Designing a minibinder against a DUF177 domain-containing protein from Aureispira

A glutamate stands out at this binding site, a charged side chain among the methionines, leucine and tyrosine of a target helix. The target is a DUF177 domain-containing protein from Aureispira, possibly just one domain of it, and the binder has 64 residues. All the structures, gains, losses and ties described here are computed, not measured.

Target sequence: MKALKTFTINFASLADGEHLFDYQINNKFFKNFEAALVQKGNIEVKLSLVKFLDSLELNFIFQGTVVTACNICTEDFDFPVEGADQILIKLVSEIPKQEDEFDIVYMKEGISSINIAEMLYEMLMLSIPIRTVHPTNEEGKYICNPEMLKYLEINEDIEASDQEANDGDNINPIWDELKKLK

Starting binder: SHIVFRRRMERIIREQGPELSDAELRERVESPASKLLQFPGGREVYQEIMEALEAFQARKAAAQ

Co-folded model of the target and the binder:
């Protein structure tokens, strides 16, 4: 599958300074990760790579959606994700066994490319809360599966029509016939 | 592997750990890191993160 190759950056051929990249994360991207957390989505990624002689500064901005299950109704829905992150990479002759600079990722000097796919996947996973639910309406009620909402409304309409004497009493002629059979 | 998870959890420990109680810090670290448990190979990284948390908390307790 080509998805992982398109996330490889051959930085050795780049001049020093800033370089801009655009990526699209789609369902094909997620197939490269066996984890079951997220399998589908559509996310736009913008990357600024700033190259120096011995370092790379990666500045990511992403926005889009992932498909995840609602913790209330169990239905999948498009959950919005967005974020930004910066990853500082220092190219070194020997990778430190204990890293003093926690914000710095050390990589062996002499490499010519880096693949950002795993970094992006992790950024997306960290942008998703542990519990995901459909949005609520202005009254604080969850806007869940339309089929479930329709079922609840049907049950409420039945109870309301039993109590509604003055509005729509005779909308349904069959209802009137049933009352006579009593 | 799992560079972003490791970096973020260890940053939280270092930067927020001195100011948070042990329980608050654990919540900030364990809840996000638990997502790793659903990945093949993620349990090892999760355990490393939790060991780093426990080591920080032991050092903090010893320093008072």
């Amino acid at each position: 599958m080509k998805a992982l190759k398109t996330f490889t950056i051959n930085f050795a051929s780049l001049a020093d300074g800033e370089h801009l990249f655009d990526y699209q994360i789609n369902n094909k991207f997620f197939k490269n990760f066996e984890a079951a957390l997220v399998q589908k989505g559509n996310i736009e990624v913008k990357l600024s790579l700033v190259k120096f002689l011995d370092s790379l500064e990666l500045n990511f901005i992403f926005q889009g959606t992932v498909v995840t299950a609602c913790n209330i109704c169990t239905e999948d829905f498009d959950f919005p994700v967005e974020g930004a992150d910066q990853i500082l990479i220092k190219l070194v002759s020997e990778i430190p066994k204990q890293e003093d600079e926690f914000d710095i990722v050390y990589m062996k000097e002499g490499i010519s490319s880096i693949n950002i796919a795993e970094m992006l996947y992790e950024m997306l996973m960290l942008s998703i809360p542990i519990r995901t639910v459909h949005p609520t309406n202005e009254e604080g009620k969850y806007i869940c599966n339309p089929e479930m909402l329709k079922y609840l409304e049907i049950n409420e309409d039945i109870e309301a029509s039993d109590q509604e004497a003055n509005d729509g009493d005779n909308i349904n002629p069959i209802w009137d016939e049933l009352k006579k059979l009593k | 592997s799992h560079i972003v998870f490791r970096r973020r959890m260890e940053r939280i420990i270092r930067e927020q750990g001195p100011e948070l109680s042990d329980a608050e810090l654990r919540e900030r670290v364990e809840s996000p890191a638990s997502k790793l448990l659903q990945f093949p190979g993620g349990r090892e990284v999760y355990q490393e993160i939790m060991e780093a948390l426990e080591a920080f908390q032991a050092r903090k307790a010893a320093a008072q």

That glutamate, target Glu122, starts out hydrogen bonded to binder His2 and the backbone of Val4 and Phe5. Arginines along the binder's first helix pair with target Asp85 and Asp103, while Lys35 on its second helix reaches the target backbone. Each mutant is made from and compared with the parent, the best design so far.

How does swapping glutamate 10 to leucine fare, where the first helix rests against target Phe102? It is predicted to fare better, and it becomes the parent. Leucine keeps that contact, and a nonpolar side chain may suit the aromatic ring, at least in this version of the binder.

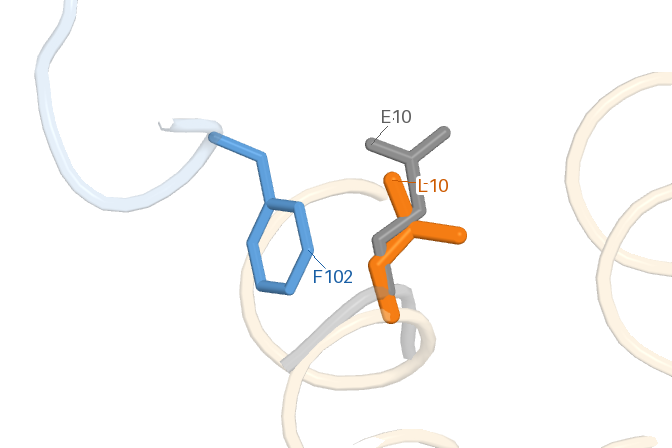
Glutamate 10 to leucine beside target Phe102, with the old side chain gray, the new one orange and target residues blue. Throughout, dashed lines are the polar contacts of just the one model drawn; the discussion ignores those that don't recur across predictions.

Would swapping serine 31 to glycine, where the second helix grazes target Ile130, give a better binder? No, an equivalent one is predicted, so the parent stays. Glycine also only brushes Ile130, which suggests the serine side chain adds little.

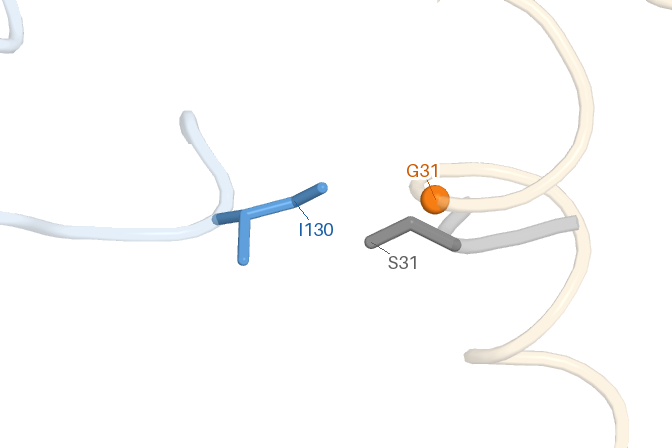
Serine 31 to glycine near target Ile130.

Is binding lost with arginine 6 to phenylalanine and proline 40 to asparagine? Arg6 in the first helix skims target Glu99 and Phe102, and Pro40 in a loop skims target Glu34. Yes, predicted binding declines sharply, and both swaps are dropped. The mutant cannot be placed reliably on the target, and such faint original contacts do not explain why.

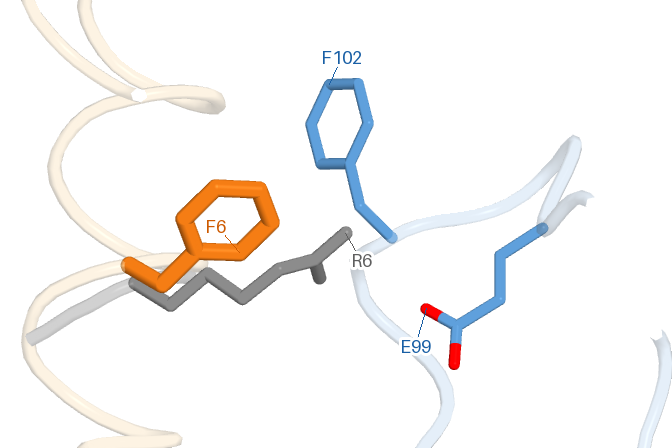
Arginine 6 to phenylalanine near target Glu99 and Phe102.

Is a mutant with serine 31 to glycine, proline 40 to arginine and valine 45 to alanine a stronger binder? Ser31 and Pro40 just reach target Ile130 and Glu34, respectively, while Val45 in the third helix has no lasting contact. Yes, it is modelled as stronger and becomes the parent. Arg40 forms a salt bridge with target Glu34, and binder Phe39 trades target Ala35 for Met125. The charge pair is a plausible cause, but neither Arg40 nor Ala45 is tested alone.

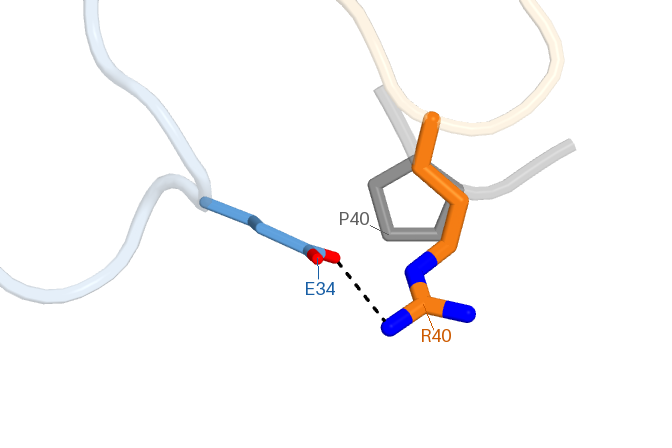
Proline 40 to arginine beside target Glu34.

What would you anticipate from lysine 35 to tyrosine with glutamine 38 to methionine? Both second-helix residues lie against target Leu37, and Lys35 hydrogen bonds to the backbone of target Met125 and Ile128. A decline is predicted, so the parent stays. Both replacements still touch Leu37, and Tyr35 leans on target Met125 and Ile130, but the bond to Met125 is gone, which may contribute.

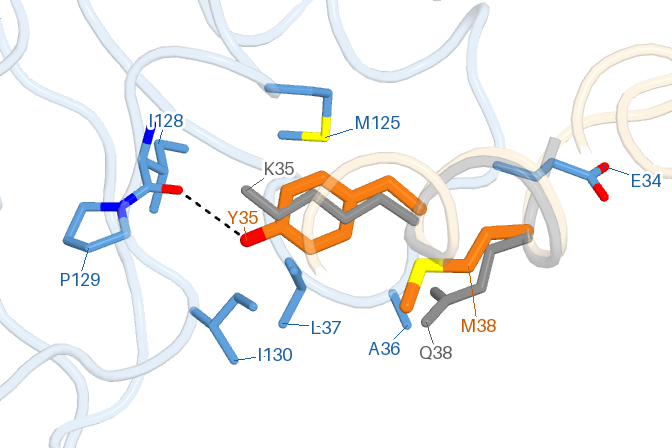
Lysine 35 to tyrosine and glutamine 38 to methionine, with target Leu37, Met125, Ile128 and Ile130.

Does binding improve with proline 32 to glutamine and phenylalanine 39 to methionine? Pro32 in the second helix hardly meets target Leu126, and loop residue Phe39 sits against target Tyr121 and Met125. Yes, computed binding improves, and both swaps carry forward. Gln32 settles against Leu126 and hydrogen bonds to the backbone of target Ile128, while Met39 keeps Tyr121. Either swap could be responsible.

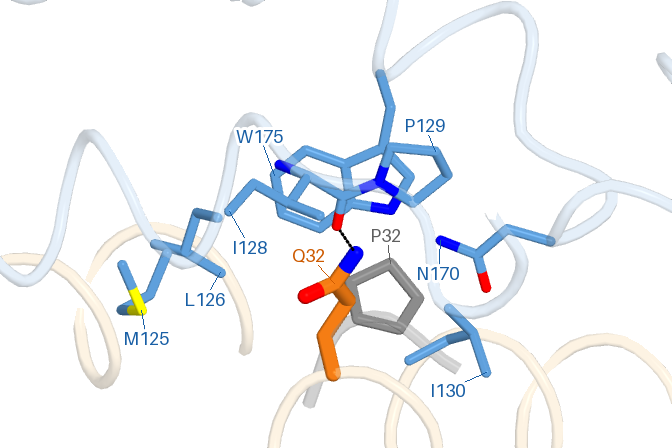
Proline 32 to glutamine among target residues including Leu126 and Ile128.

How does a mutant with isoleucine 3 to phenylalanine, arginine 7 to methionine and arginine 8 to histidine fare? In the first helix, Ile3 touches target Val105 and both arginines pair with target Asp85. It is predicted to fare better and becomes the parent. Phe3 spreads across target Ile87 and the stretch from Phe102 to Val105. Met7 meets target Asp103, and His8 hydrogen bonds to Asp85 while touching target Leu126. Broader packing may outweigh the lost salt bridges, though no swap is isolated.

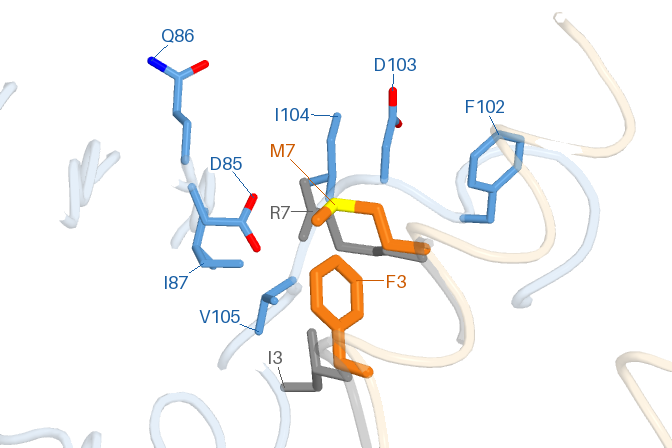
Isoleucine 3 to phenylalanine and arginine 7 to methionine, with target Asp85 to Ile87 and Phe102 to Val105.

Would phenylalanine 5 to lysine, methionine 7 to phenylalanine and glutamine 38 to arginine give a better binder? Phe5 lies across target Glu122, Met125 and Leu126, Met7 touches target Asp103, and Gln38 now grazes target Glu34 and Ala35. No, a much worse one is predicted, and the parent stays. No dependable bound structure emerges. Putting a charge against the nonpolar Met125 and Leu126 is one possible cause.

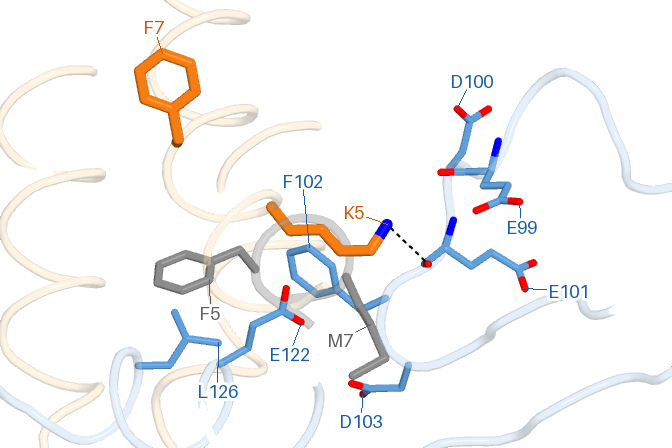
Phenylalanine 5 to lysine and methionine 7 to phenylalanine, with target Phe102, Asp103, Glu122 and Leu126.

Is binding lost with valine 4 to isoleucine, arginine 14 to tyrosine and lysine 35 to arginine? Val4 nestles among target Met119, Glu122 and Met123, Arg14 rests on target Phe102, and Lys35 bonds to the target backbone. Yes, predicted binding declines, and the swaps are dropped. Ile4 adds target Ile87, Tyr14 keeps Phe102, and Arg35 adds a backbone bond to target Pro129. These contacts do not explain the decline, though the larger side chains may fit less comfortably.

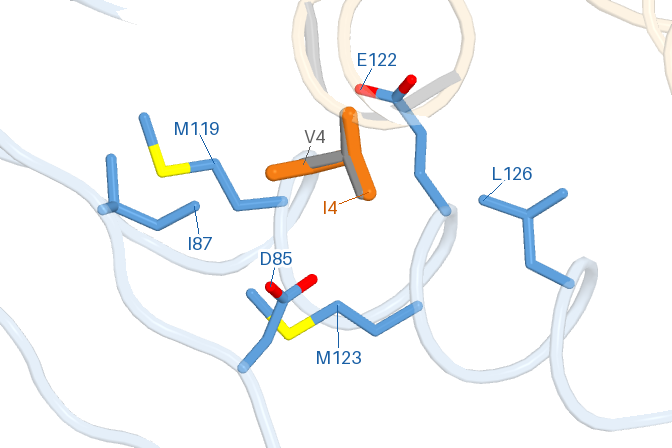
Valine 4 to isoleucine among target Ile87, Met119, Glu122 and Met123.

Is a mutant with histidine 2 to tyrosine, methionine 7 to glutamine and arginine 11 to methionine stronger? His2, just before the first helix, now only brushes target Glu122, while Met7 and Arg11 touch target Asp103 and Phe102, respectively. No, it is modelled as weaker, so the parent stays. Tyr2 lies against Glu122 and the others keep their partners. Losing a positive charge near an acidic target loop might matter.

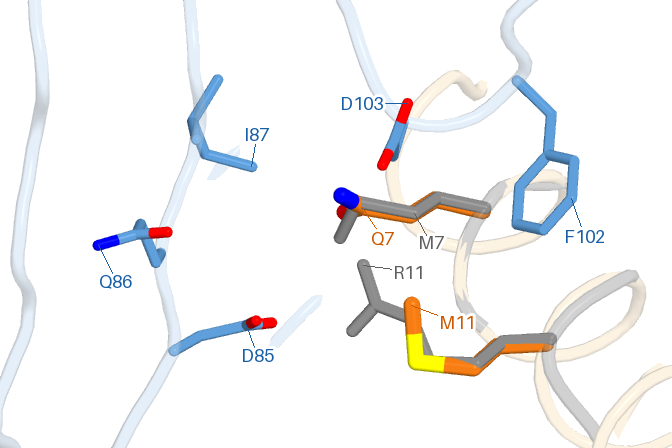
Methionine 7 to glutamine and arginine 11 to methionine near target Asp85, Phe102 and Asp103.

What would you anticipate from phenylalanine 5 to tyrosine, methionine 9 to alanine and arginine 11 to proline? Phe5 covers target Met125 and Leu126, Met9 skims that leucine, and Arg11 meets target Phe102. A steep decline is predicted, and none is kept. The binder's placement becomes uncertain. Proline probably disrupts the first helix, and the tyrosine hydroxyl may also be costly to bury.

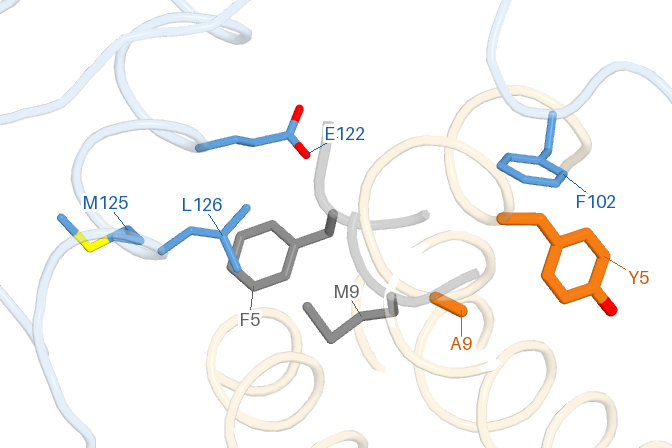
Phenylalanine 5 to tyrosine and methionine 9 to alanine, overlaid on the parent's pose, with target Phe102, Glu122, Met125 and Leu126.

Does binding improve with leucine 10 to glutamate, glycine 31 to serine and glutamine 32 to proline, all starting residues? Leu10 touches target Phe102, Gly31 grazes target Ile130, and Gln32 rests on target Leu126. No, computed binding is on a par, and the parent stays. Glu10 and Ser31 keep those contacts, while Pro32 scarcely reaches Leu126. These positions seem tolerant now, hinting that Met39 had a part in the earlier gain.

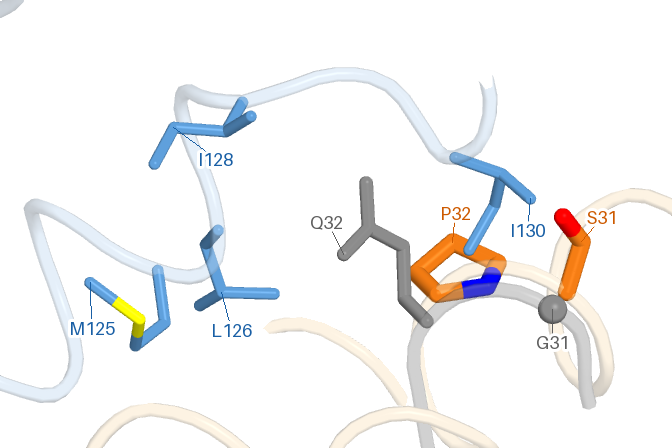
Glutamine 32 to proline and glycine 31 to serine, with target Met125, Leu126, Ile128 and Ile130.

How does a mutant with histidine 2 to phenylalanine, phenylalanine 5 to glutamate and methionine 9 to leucine fare? His2 and Met9 lightly touch target Glu122 and Leu126, respectively, and Phe5 presses on both. It is predicted to fare far worse and is set aside. No convincing complex forms. Glu5 would remove nonpolar packing and could repel Glu122, although the other swaps may contribute.

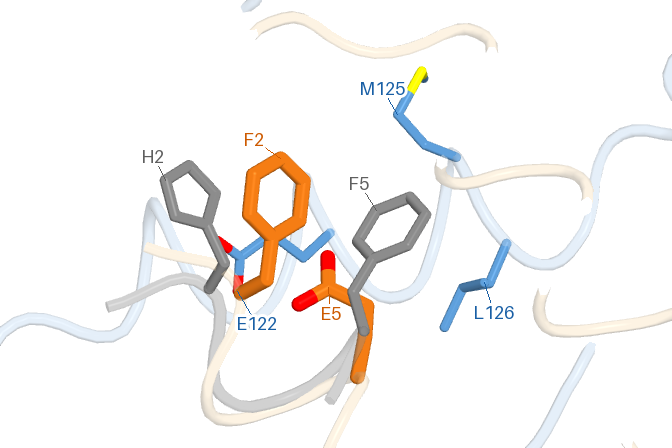
Phenylalanine 5 to glutamate and histidine 2 to phenylalanine, with target Glu122, Met125 and Leu126.

Would leucine 10 to glutamate alone, against target Phe102, give a better binder? No, an equivalent one is predicted, and Leu10 stays. Glu10 holds the contact, and binder Met7 now reaches Phe102 too. That may compensate, and leucine's early advantage appears to depend on its neighbors.

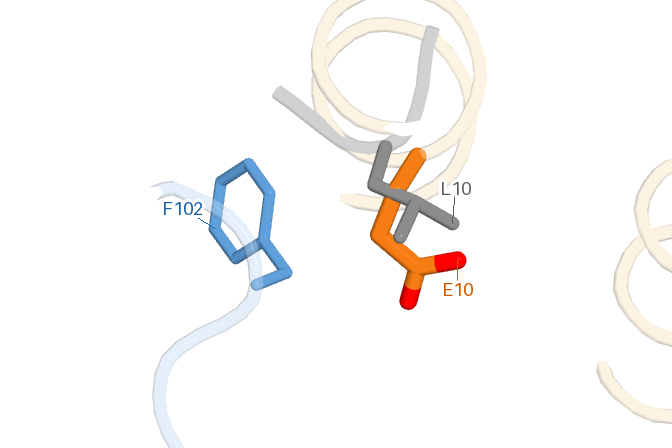
Leucine 10 to glutamate beside target Phe102.

Is binding lost with phenylalanine 3 to isoleucine, valine 4 to phenylalanine and glutamine 32 to isoleucine? Phe3 spans target Ile87 and Phe102 to Val105, Val4 sits by target Met119 and Met123, and Gln32 touches target Leu126. Yes, predicted binding falls greatly, so the parent stays. Ile3 loses target Phe102 to Ile104, and Ile32 loosens from Leu126. Phe4 adds target Phe60, Asp85 and Ile87, but its bulk may crowd the helix against the target.

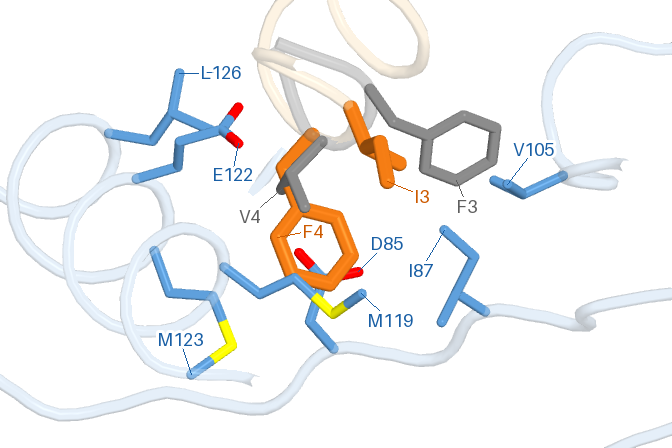
Valine 4 to phenylalanine and phenylalanine 3 to isoleucine, with target Ile87, Val105, Met119 and Met123.

Is a mutant with phenylalanine 3 to methionine and arginine 14 to valine stronger? Both old residues touch target Phe102, Phe3 as part of its broad patch. No, it is modelled as far weaker and is dropped. Val14 keeps Phe102, whereas Met3 reaches only target Val105 and Met119. Losing the ring is the likelier cause.

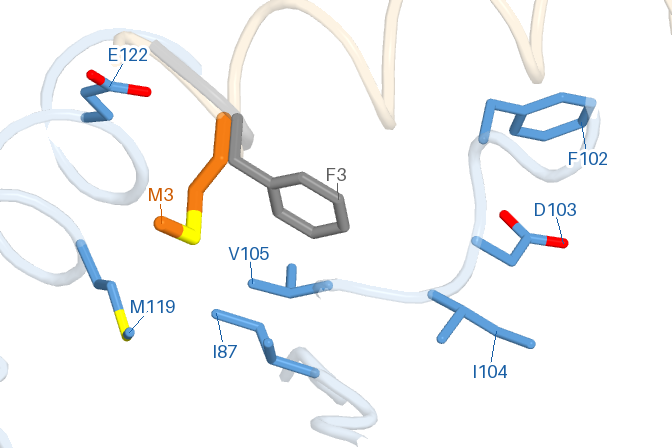
Phenylalanine 3 to methionine, with target Ile87, Phe102 to Val105 and Met119.

What would you anticipate from arginine 14 to leucine alone, where the first helix meets target Phe102? Essentially no change is predicted, and the parent stays. Leu14 keeps the contact, so the charge seems dispensable. This adds to the suspicion that position 3 caused the previous loss.

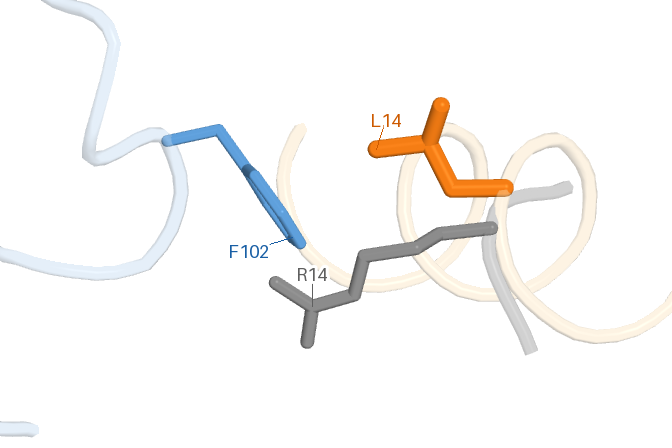
Arginine 14 to leucine beside target Phe102.

The best design carries Phe3, Met7, His8, Leu10, Gly31, Gln32, Met39, Arg40 and Ala45. It is predicted to bind far better than the start, with a confidently modelled interface.

Final binder: SHFVFRMHMLRIIREQGPELSDAELRERVEGQASKLLQMRGGREAYQEIMEALEAFQARKAAAQ

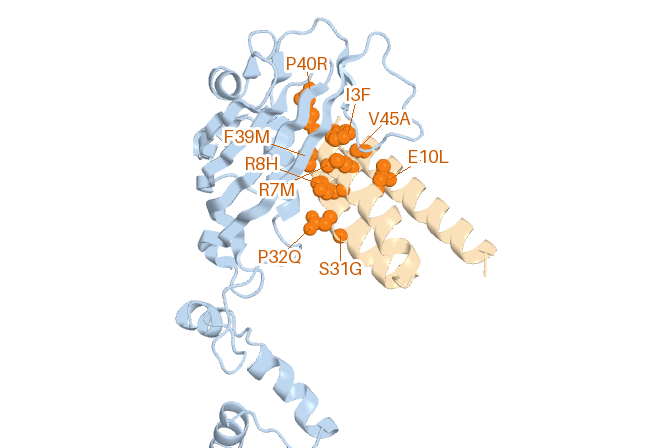
The final complex, with the target pale blue, the binder pale orange and side chains that differ from the start as orange spheres.

The predictions favor a binder anchored by the beginning of its first helix, with backbone hydrogen bonds to target Glu122. They favor phenylalanine at position 3 across target Ile87 and Phe102 to Val105, a compact valine at 4 beside target Met119 and Met123, and phenylalanine at 5 over target Met125 and Leu126. Around this core, the favored design has His8 bonding to target Asp85, Lys35 bonding to the target backbone, and methionines at 7 and 39 against target Asp103 and Tyr121.

Binder positions 10, 14, 31 and 32 allow some variety. The predictions argue against replacing Phe3 or Phe5, enlarging Val4 or Lys35, and putting proline inside the first helix, though each warning rests on mutants with several swaps.